Side-chain edits in a nanobody designed against a C_GCAxxG_C_C family protein

The target was a C_GCAxxG_C_C family protein from Candidatus Avoscillospira: MDSQEKATQLHDAGWNCCQAVLGSCCKRFEMRPEQAFHLGAFFGAGMRCGSVCGAVTGALMALGLAYGDENNRSSRKSHAFLKAFEAEFGHVDCKDLVAPAGMSKKAMCPKYIQFAAKYLEDEFR

The starting nanobody, numbered sequentially along its chain, was: QVQLVESGGGLVQAGGSLRLSCAASGFSYTPFFMAWYRQAPGKEREWVAAINYDEADRKYADSVKGRFTISRDNAKNTVYLQMNSLKPEDTAVYYCYVFDLDDYWGQGTQVTVSA

Predicted structure:
Amino acid sequence: MDSQEKATQLHDAGWNCCQAVLGSCCKRFEMRPEQAFHLGAFFGAGMRCGSVCGAVTGALMALGLAYGDENNRSSRKSHAFLKAFEAEFGHVDCKDLVAPAGMSKKAMCPKYIQFAAKYLEDEFR
Amino acid sequence: QVQLVESGGGLVQAGGSLRLSCAASGFSYTPFFMAWYRQAPGKEREWVAAINYDEADRKYADSVKGRFTISRDNAKNTVYLQMNSLKPEDTAVYYCYVFDLDDYWGQGTQVTVSA
């Protein structure tokens, strides 16, 4: 199962967007699923307040696991992802991503999750 | 080696009940996340229900809410799916799923609901 499929599967099974994206990386980082579930627990629904999208925060956590020991590199990696996500979807905040044009969260959340999981898969290749 | 052994499938009339079981073995820890999926002929595999190690944290697909109940016995590393009020559209191969560092799938058990 590739990372996009795994993240979608976890999200369908009740994991929030952050947990789903982070959970798609468990094998790479030898991270137990319980750890990903707990770390991402409060980042769903834009940190429970419509702020930064859970797919974004989950991706930043994964980038931190890979690059977080080097401040200069981690800054470039986080900025590159945020720029790519914003270029694709126009926003990073959950309230702006799921509300425009009246689309449901269920219809849009998979797209954000899949983009983030694909970006990480390509980055960690 | 990791093994997932499913049982309890079969043929049942609409309105009937079945209880599926999946015994998990070969894991270093009690699995945190266990789930049931199903695949009907010509369709993609779909999620049915999931349960975390905290047995109270249960989630269901909309199509089965109120009819299906997922449960687990952590001492036996076994997950169950109680399927009540079965409908012909519930006919599928049902798969046990465990998420531990990797994905683990059972071989599937057939559930057939006749009209």

All structures and changes in binding were predicted computationally, and none was confirmed by measurement.

The first variant, D57->N/L101->Y, received a neutral predicted verdict against the starting design, which remained the reference. Binder position 57 in CDR2 only grazed target F37, whether as an acid or an amide. In CDR3, tyrosine kept the leucine's contacts with target E30 and M31 and also reached R32, while framework W105 lost its packing against target Q9.

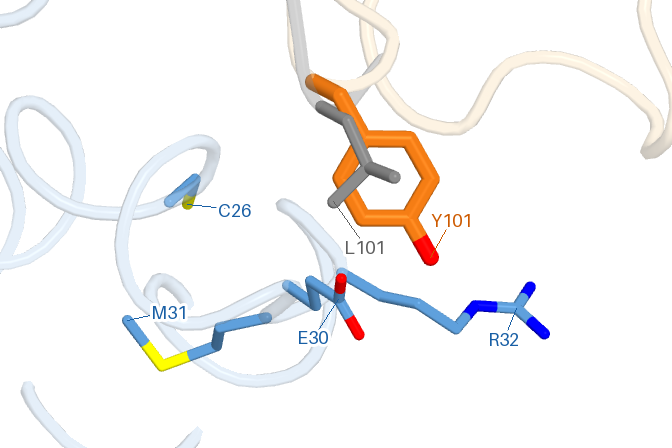
L101->Y is shown near target E30, M31 and R32, with the old side chain gray, the new one orange and target residues blue. Here and below, any dashes link polar atoms that lie close in one sampled model; the description keeps to bonds found in a majority of the models.

Introducing Y29->D/F33->L gave much looser predicted binding. In the reference, these CDR1 rings lay against the target, Y29 on R32 and F33 on A13 and W15. The variant could not be placed reliably. Removing aromatic surface may have been costly, but the edits could not be judged separately.

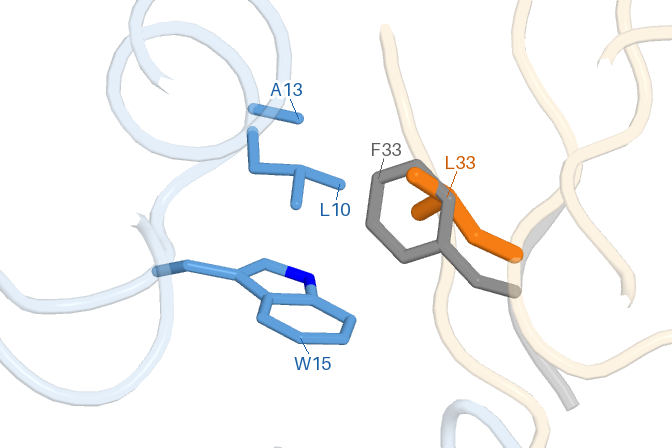
F33->L is shown with target L10, A13 and W15.

In terms of predicted binding, N52->E/F99->W was far inferior to the reference. N52 in CDR2 had only brushed target F37, whereas F99 in CDR3 sat among target K6, L10, W15, C26 and P33. No dependable complex emerged. Tryptophan may have crowded this largely hydrophobic pocket, although the new charge at 52 could also have been responsible.

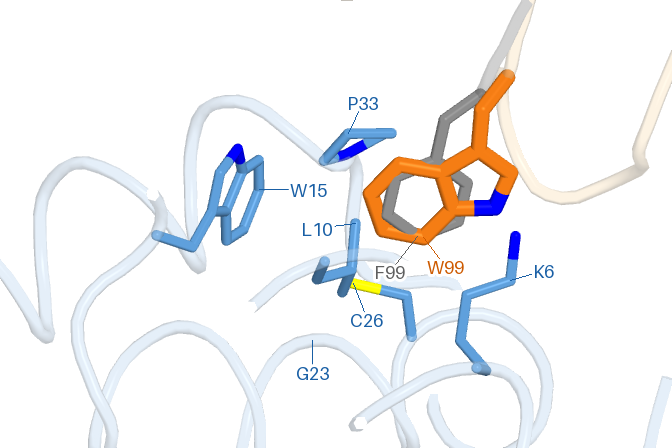
F99->W is shown with target L10, W15, C26 and P33.

The edit D57->Y was predicted to stabilize the complex, and the variant became the reference. Where aspartate had hardly met target F37, tyrosine packed against F37 and G14 and hydrogen-bonded to the target backbone at A13, G14 and W15. A long ring with a polar tip apparently suited a site offering aromatic surface beside exposed backbone, even though binder W105 lost contact with target Q9.

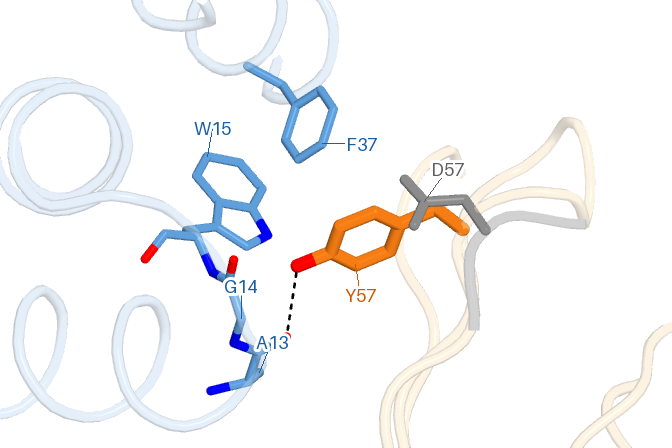
D57->Y is shown with target A13, G14, W15 and F37.

For Y29->F/F99->V, the computed verdict was a large loss. The edits removed the hydroxyl from the ring beside target R32 and shortened the side chain in the pocket lined by target L10, W15 and P33. The binding mode became uncertain. Valine plausibly left that pocket underfilled, though neither edit was tested alone.

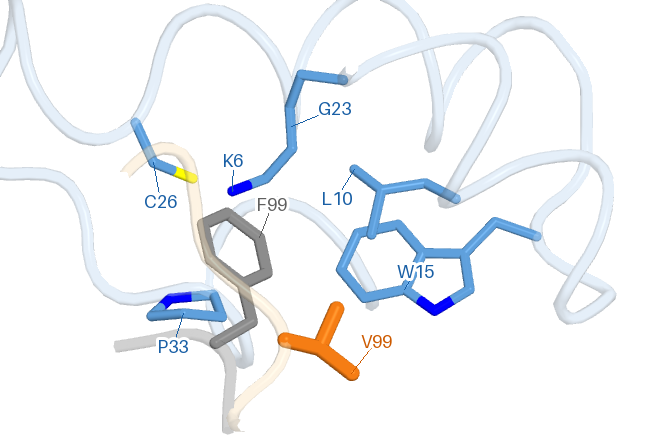
F99->V, laid onto the earlier design's pose, is shown with target L10, W15, C26 and P33.

With F33->P/Y57->H introduced, modelled binding was much looser, and no trustworthy arrangement was found. Proline removed the ring resting on target A13 and W15 and may have constrained CDR1. Histidine, shorter than tyrosine, may have been unable to span target F37 and the backbone around G14.

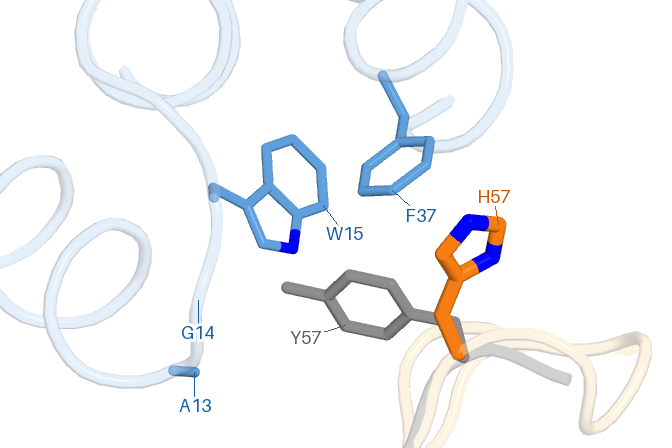
Y57->H, laid onto the earlier design's pose, is shown with target A13, G14, W15 and F37.

The edit Y97->T was expected to make the binder far inferior to the reference. Y97, at the base of CDR3, had packed against target Q9 and hydrogen-bonded to K6 and Q9. Threonine retained a hydroxyl but probably lacked the reach to present it to this helix, and the complex could not be modelled with confidence.

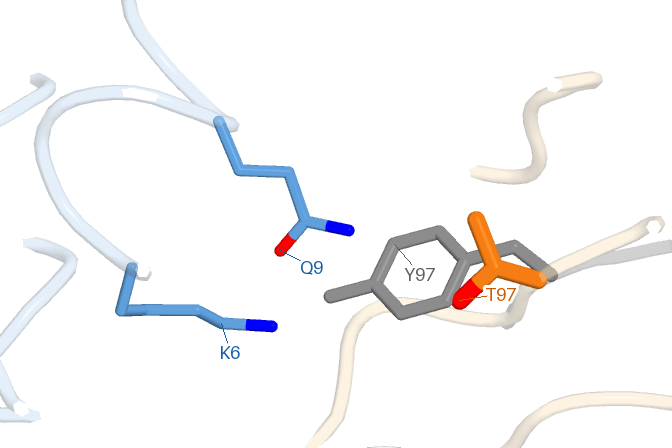
Y97->T is shown with target K6 and Q9.

The predicted outcome of N52->D was a strongly destabilized complex, with no well-defined placement. The asparagine's marginal contact with target F37 did not explain this. Since both acids tried at 52 appeared in much weaker variants, negative charge may have been unwelcome there.

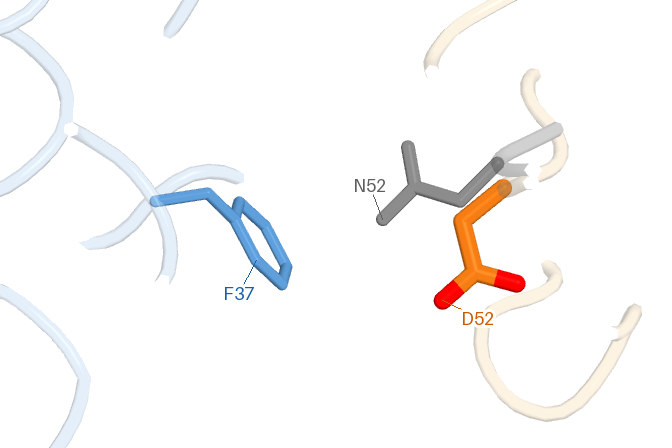
N52->D is shown with target F37.

Evaluated alone, F33->L returned a predicted loss, plain rather than large. The phenylalanine had covered target A13 and W15, and with leucine the binder's position was uncertain. Hydrophobicity alone seemed insufficient, perhaps because a flat ring fitted better against the tryptophan.

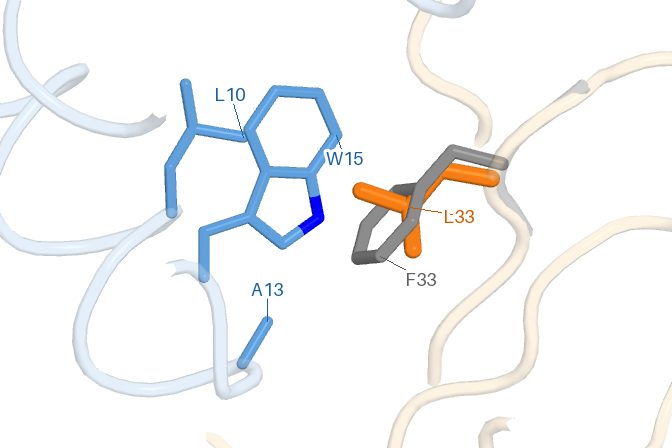
F33->L is shown with target L10, A13 and W15.

Introducing A50->V/L101->I loosened predicted binding. Valine at 50 in CDR2, like alanine, scarcely reached target A13, while isoleucine at 101 kept target E30 but lost M31. Binder F33 traded target A13 for F37, F32 lost target P33, and Y57 lost its bond to the target's W15 backbone. Either β-branched residue might have disturbed the fit.

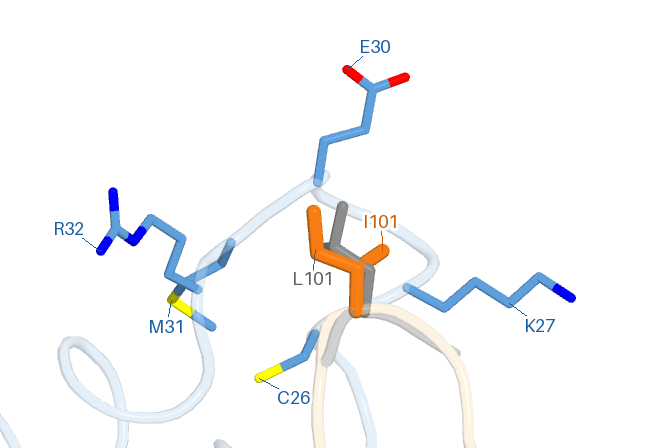
L101->I is shown with target K27, E30, M31 and R32.

For predicted binding, N52->D/D102->G ranked far below the reference and yielded no credible complex. Glycine removed the CDR3 carboxylate that had formed a salt bridge with target K27. Because N52->D had caused a large loss alone, the cost of removing that bridge remained unknown.

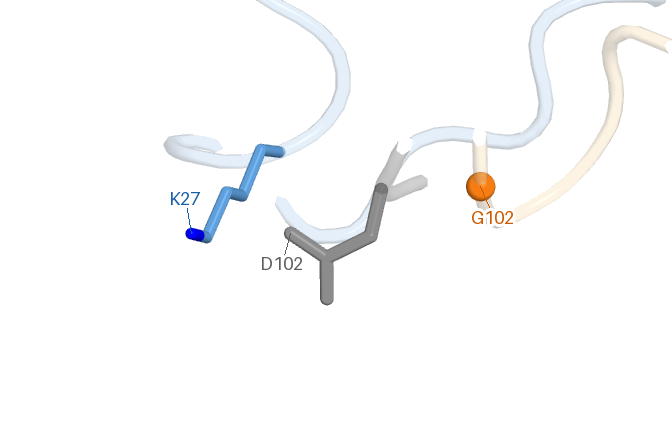
D102->G is shown with target K27.

The edit F32->L was computed to destabilize the complex severely. This CDR1 phenylalanine had packed against target P33, E34 and F37 along a helix. The leucine variant had no reliable orientation, suggesting that this surface needed the breadth of a ring.

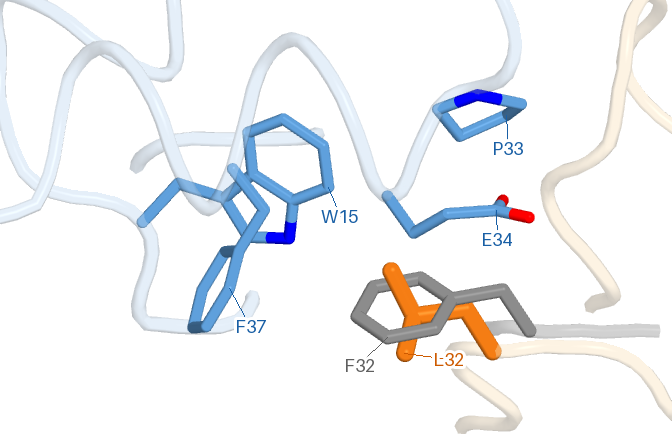
F32->L is shown with target P33, E34 and F37.

The predicted verdict on Y29->R/D103->S was a large gain, and this variant became the reference. In CDR3, S103 gave up the aspartate's salt bridge with target K6, kept its packing on M1 and hydrogen-bonded to Q9. Framework Y37 shifted from the side chain of target Q9 to its backbone, and L101 gained target C26 and K27, although Y57 lost its bond to target W15. R29 replaced packing on target R32 with a close approach of like charges, which did not explain the gain. A small, neutral residue at 103 may have let CDR3 settle, but neither edit was isolated.

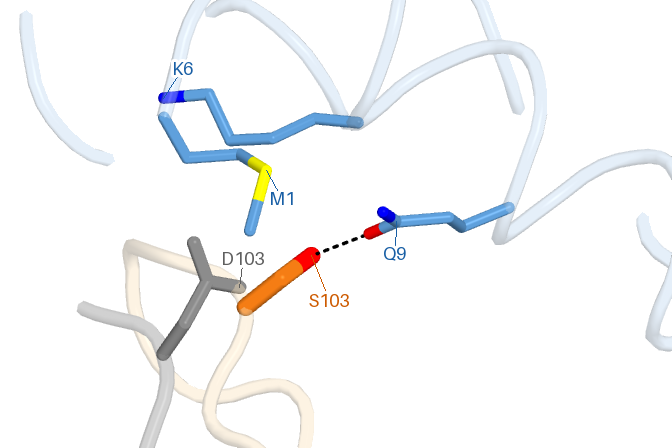
D103->S is shown with target M1, K6 and Q9.

When F32->S/Y57->F was introduced, predicted binding became much looser. S32 kept target P33 and hydrogen-bonded to E34 but lost F37. F57 still packed on target F37 but, lacking a hydroxyl, no longer bonded to the G14 backbone. New contacts from binder Y53 to target E34 and binder Y97 to target Q9 apparently did not compensate.

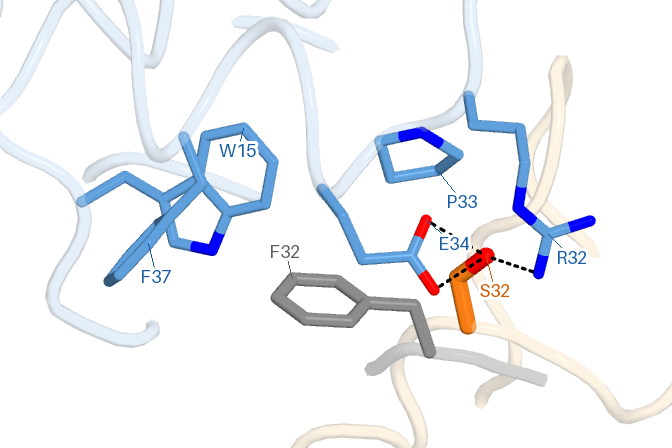
F32->S is shown with target P33, E34 and F37.

In modelled binding, P31->V left the binder on par with the reference, and the edit was not kept. Neither residue at this CDR1 position touched the target consistently, which probably explained the tolerance.

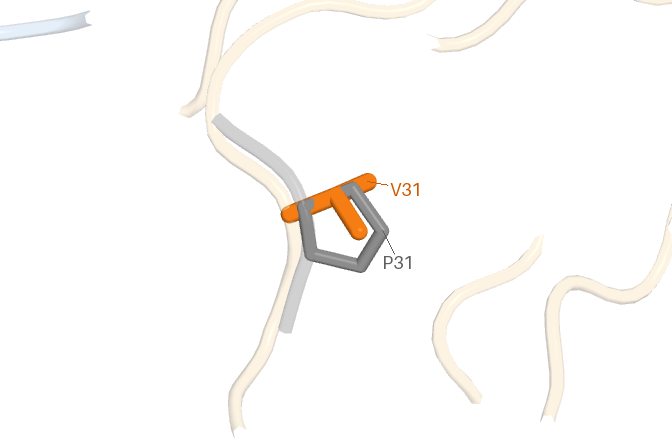
P31->V is shown, with no target residue close enough to be drawn.

The predicted outcome of Y57->L/F99->L was a greatly destabilized complex. L57 retained target F37 but lost the bond to the G14 backbone. L99 kept target L10, W15 and P33 but no longer reached G23 or C26, suggesting an incompletely filled pocket. Binder K59 gained target G14, but Y97 lost its packing on target Q9, and L101 withdrew from target C26 and K27.

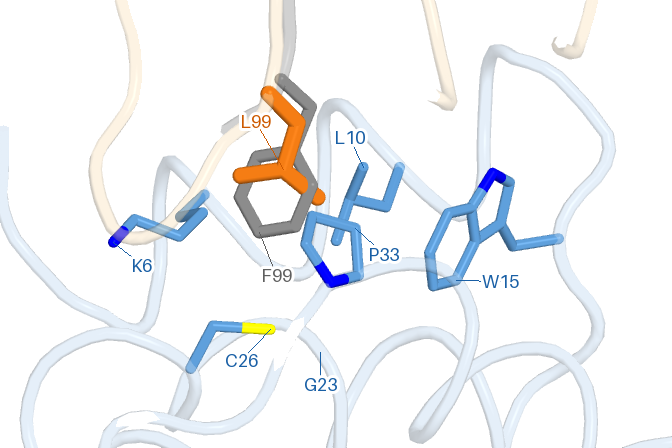
F99->L is shown with target L10, W15, G23, C26 and P33.

For Y53->D/L101->Y, the computed verdict was a gain, making it the reference. Y101 kept target C26, E30 and the backbone hydrogen bond with K27, and exchanged packing on K27 for M31, R32 and P33. Binder F32 also gained target W15. In CDR2, Y53 had made no steady contact, and D53 lay near the like-charged target E34. The wider coverage by Y101 was a plausible cause, but the same edit had been neutral alongside D57->N, so any benefit may have depended on its companions.

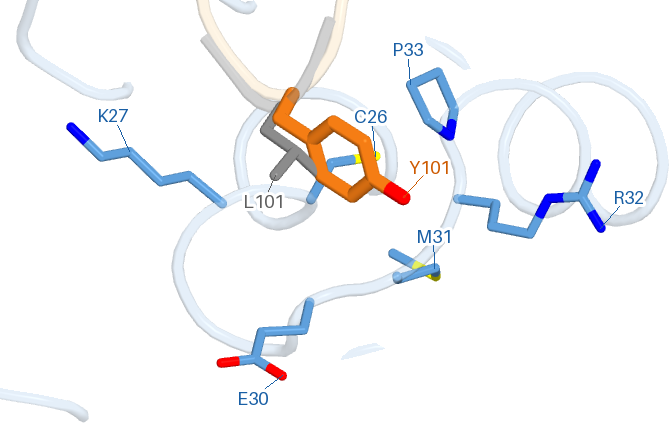
L101->Y is shown with target C26, K27, E30, M31, R32 and P33.

This variant was the best overall, with a confidently modelled interface and far stronger predicted binding than the start. It carried Y29->R/Y53->D/D57->Y/L101->Y/D103->S: QVQLVESGGGLVQAGGSLRLSCAASGFSRTPFFMAWYRQAPGKEREWVAAINDDEAYRKYADSVKGRFTISRDNAKNTVYLQMNSLKPEDTAVYYCYVFDYDSYWGQGTQVTVSA

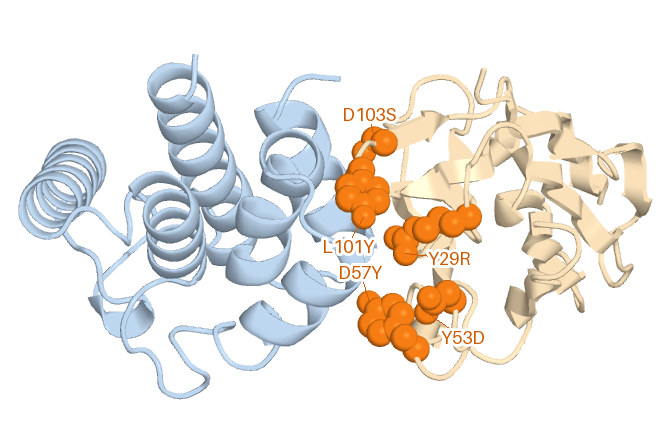
The final complex is shown with the target pale blue, the binder pale orange and side chains differing from the start as orange spheres.

Overall, the predictions favored an aromatic binding face. They favored phenylalanine at binder positions 32 and 33, against the target surface formed by A13, W15, P33 and F37, and at 99, in the pocket of target L10, W15, G23, C26 and P33. Tyrosine suited 57, where it combined packing on target F37 with backbone hydrogen bonding, and 97, beside target Q9. Around this core, the favored design placed Y101 across target E30 to P33, D102 in salt bridges with target K6 and K27, and S103 against target Q9. Its R29 formed a salt bridge with target E34 despite the nearby R32, although the separate contributions of these peripheral residues were unresolved.

The predictions argued against shrinking the rings at 32, 33 or 97 and against an acid at 52. Every variant that replaced F99 or Y57 was also predicted to bind far more weakly, though always with a second edit present.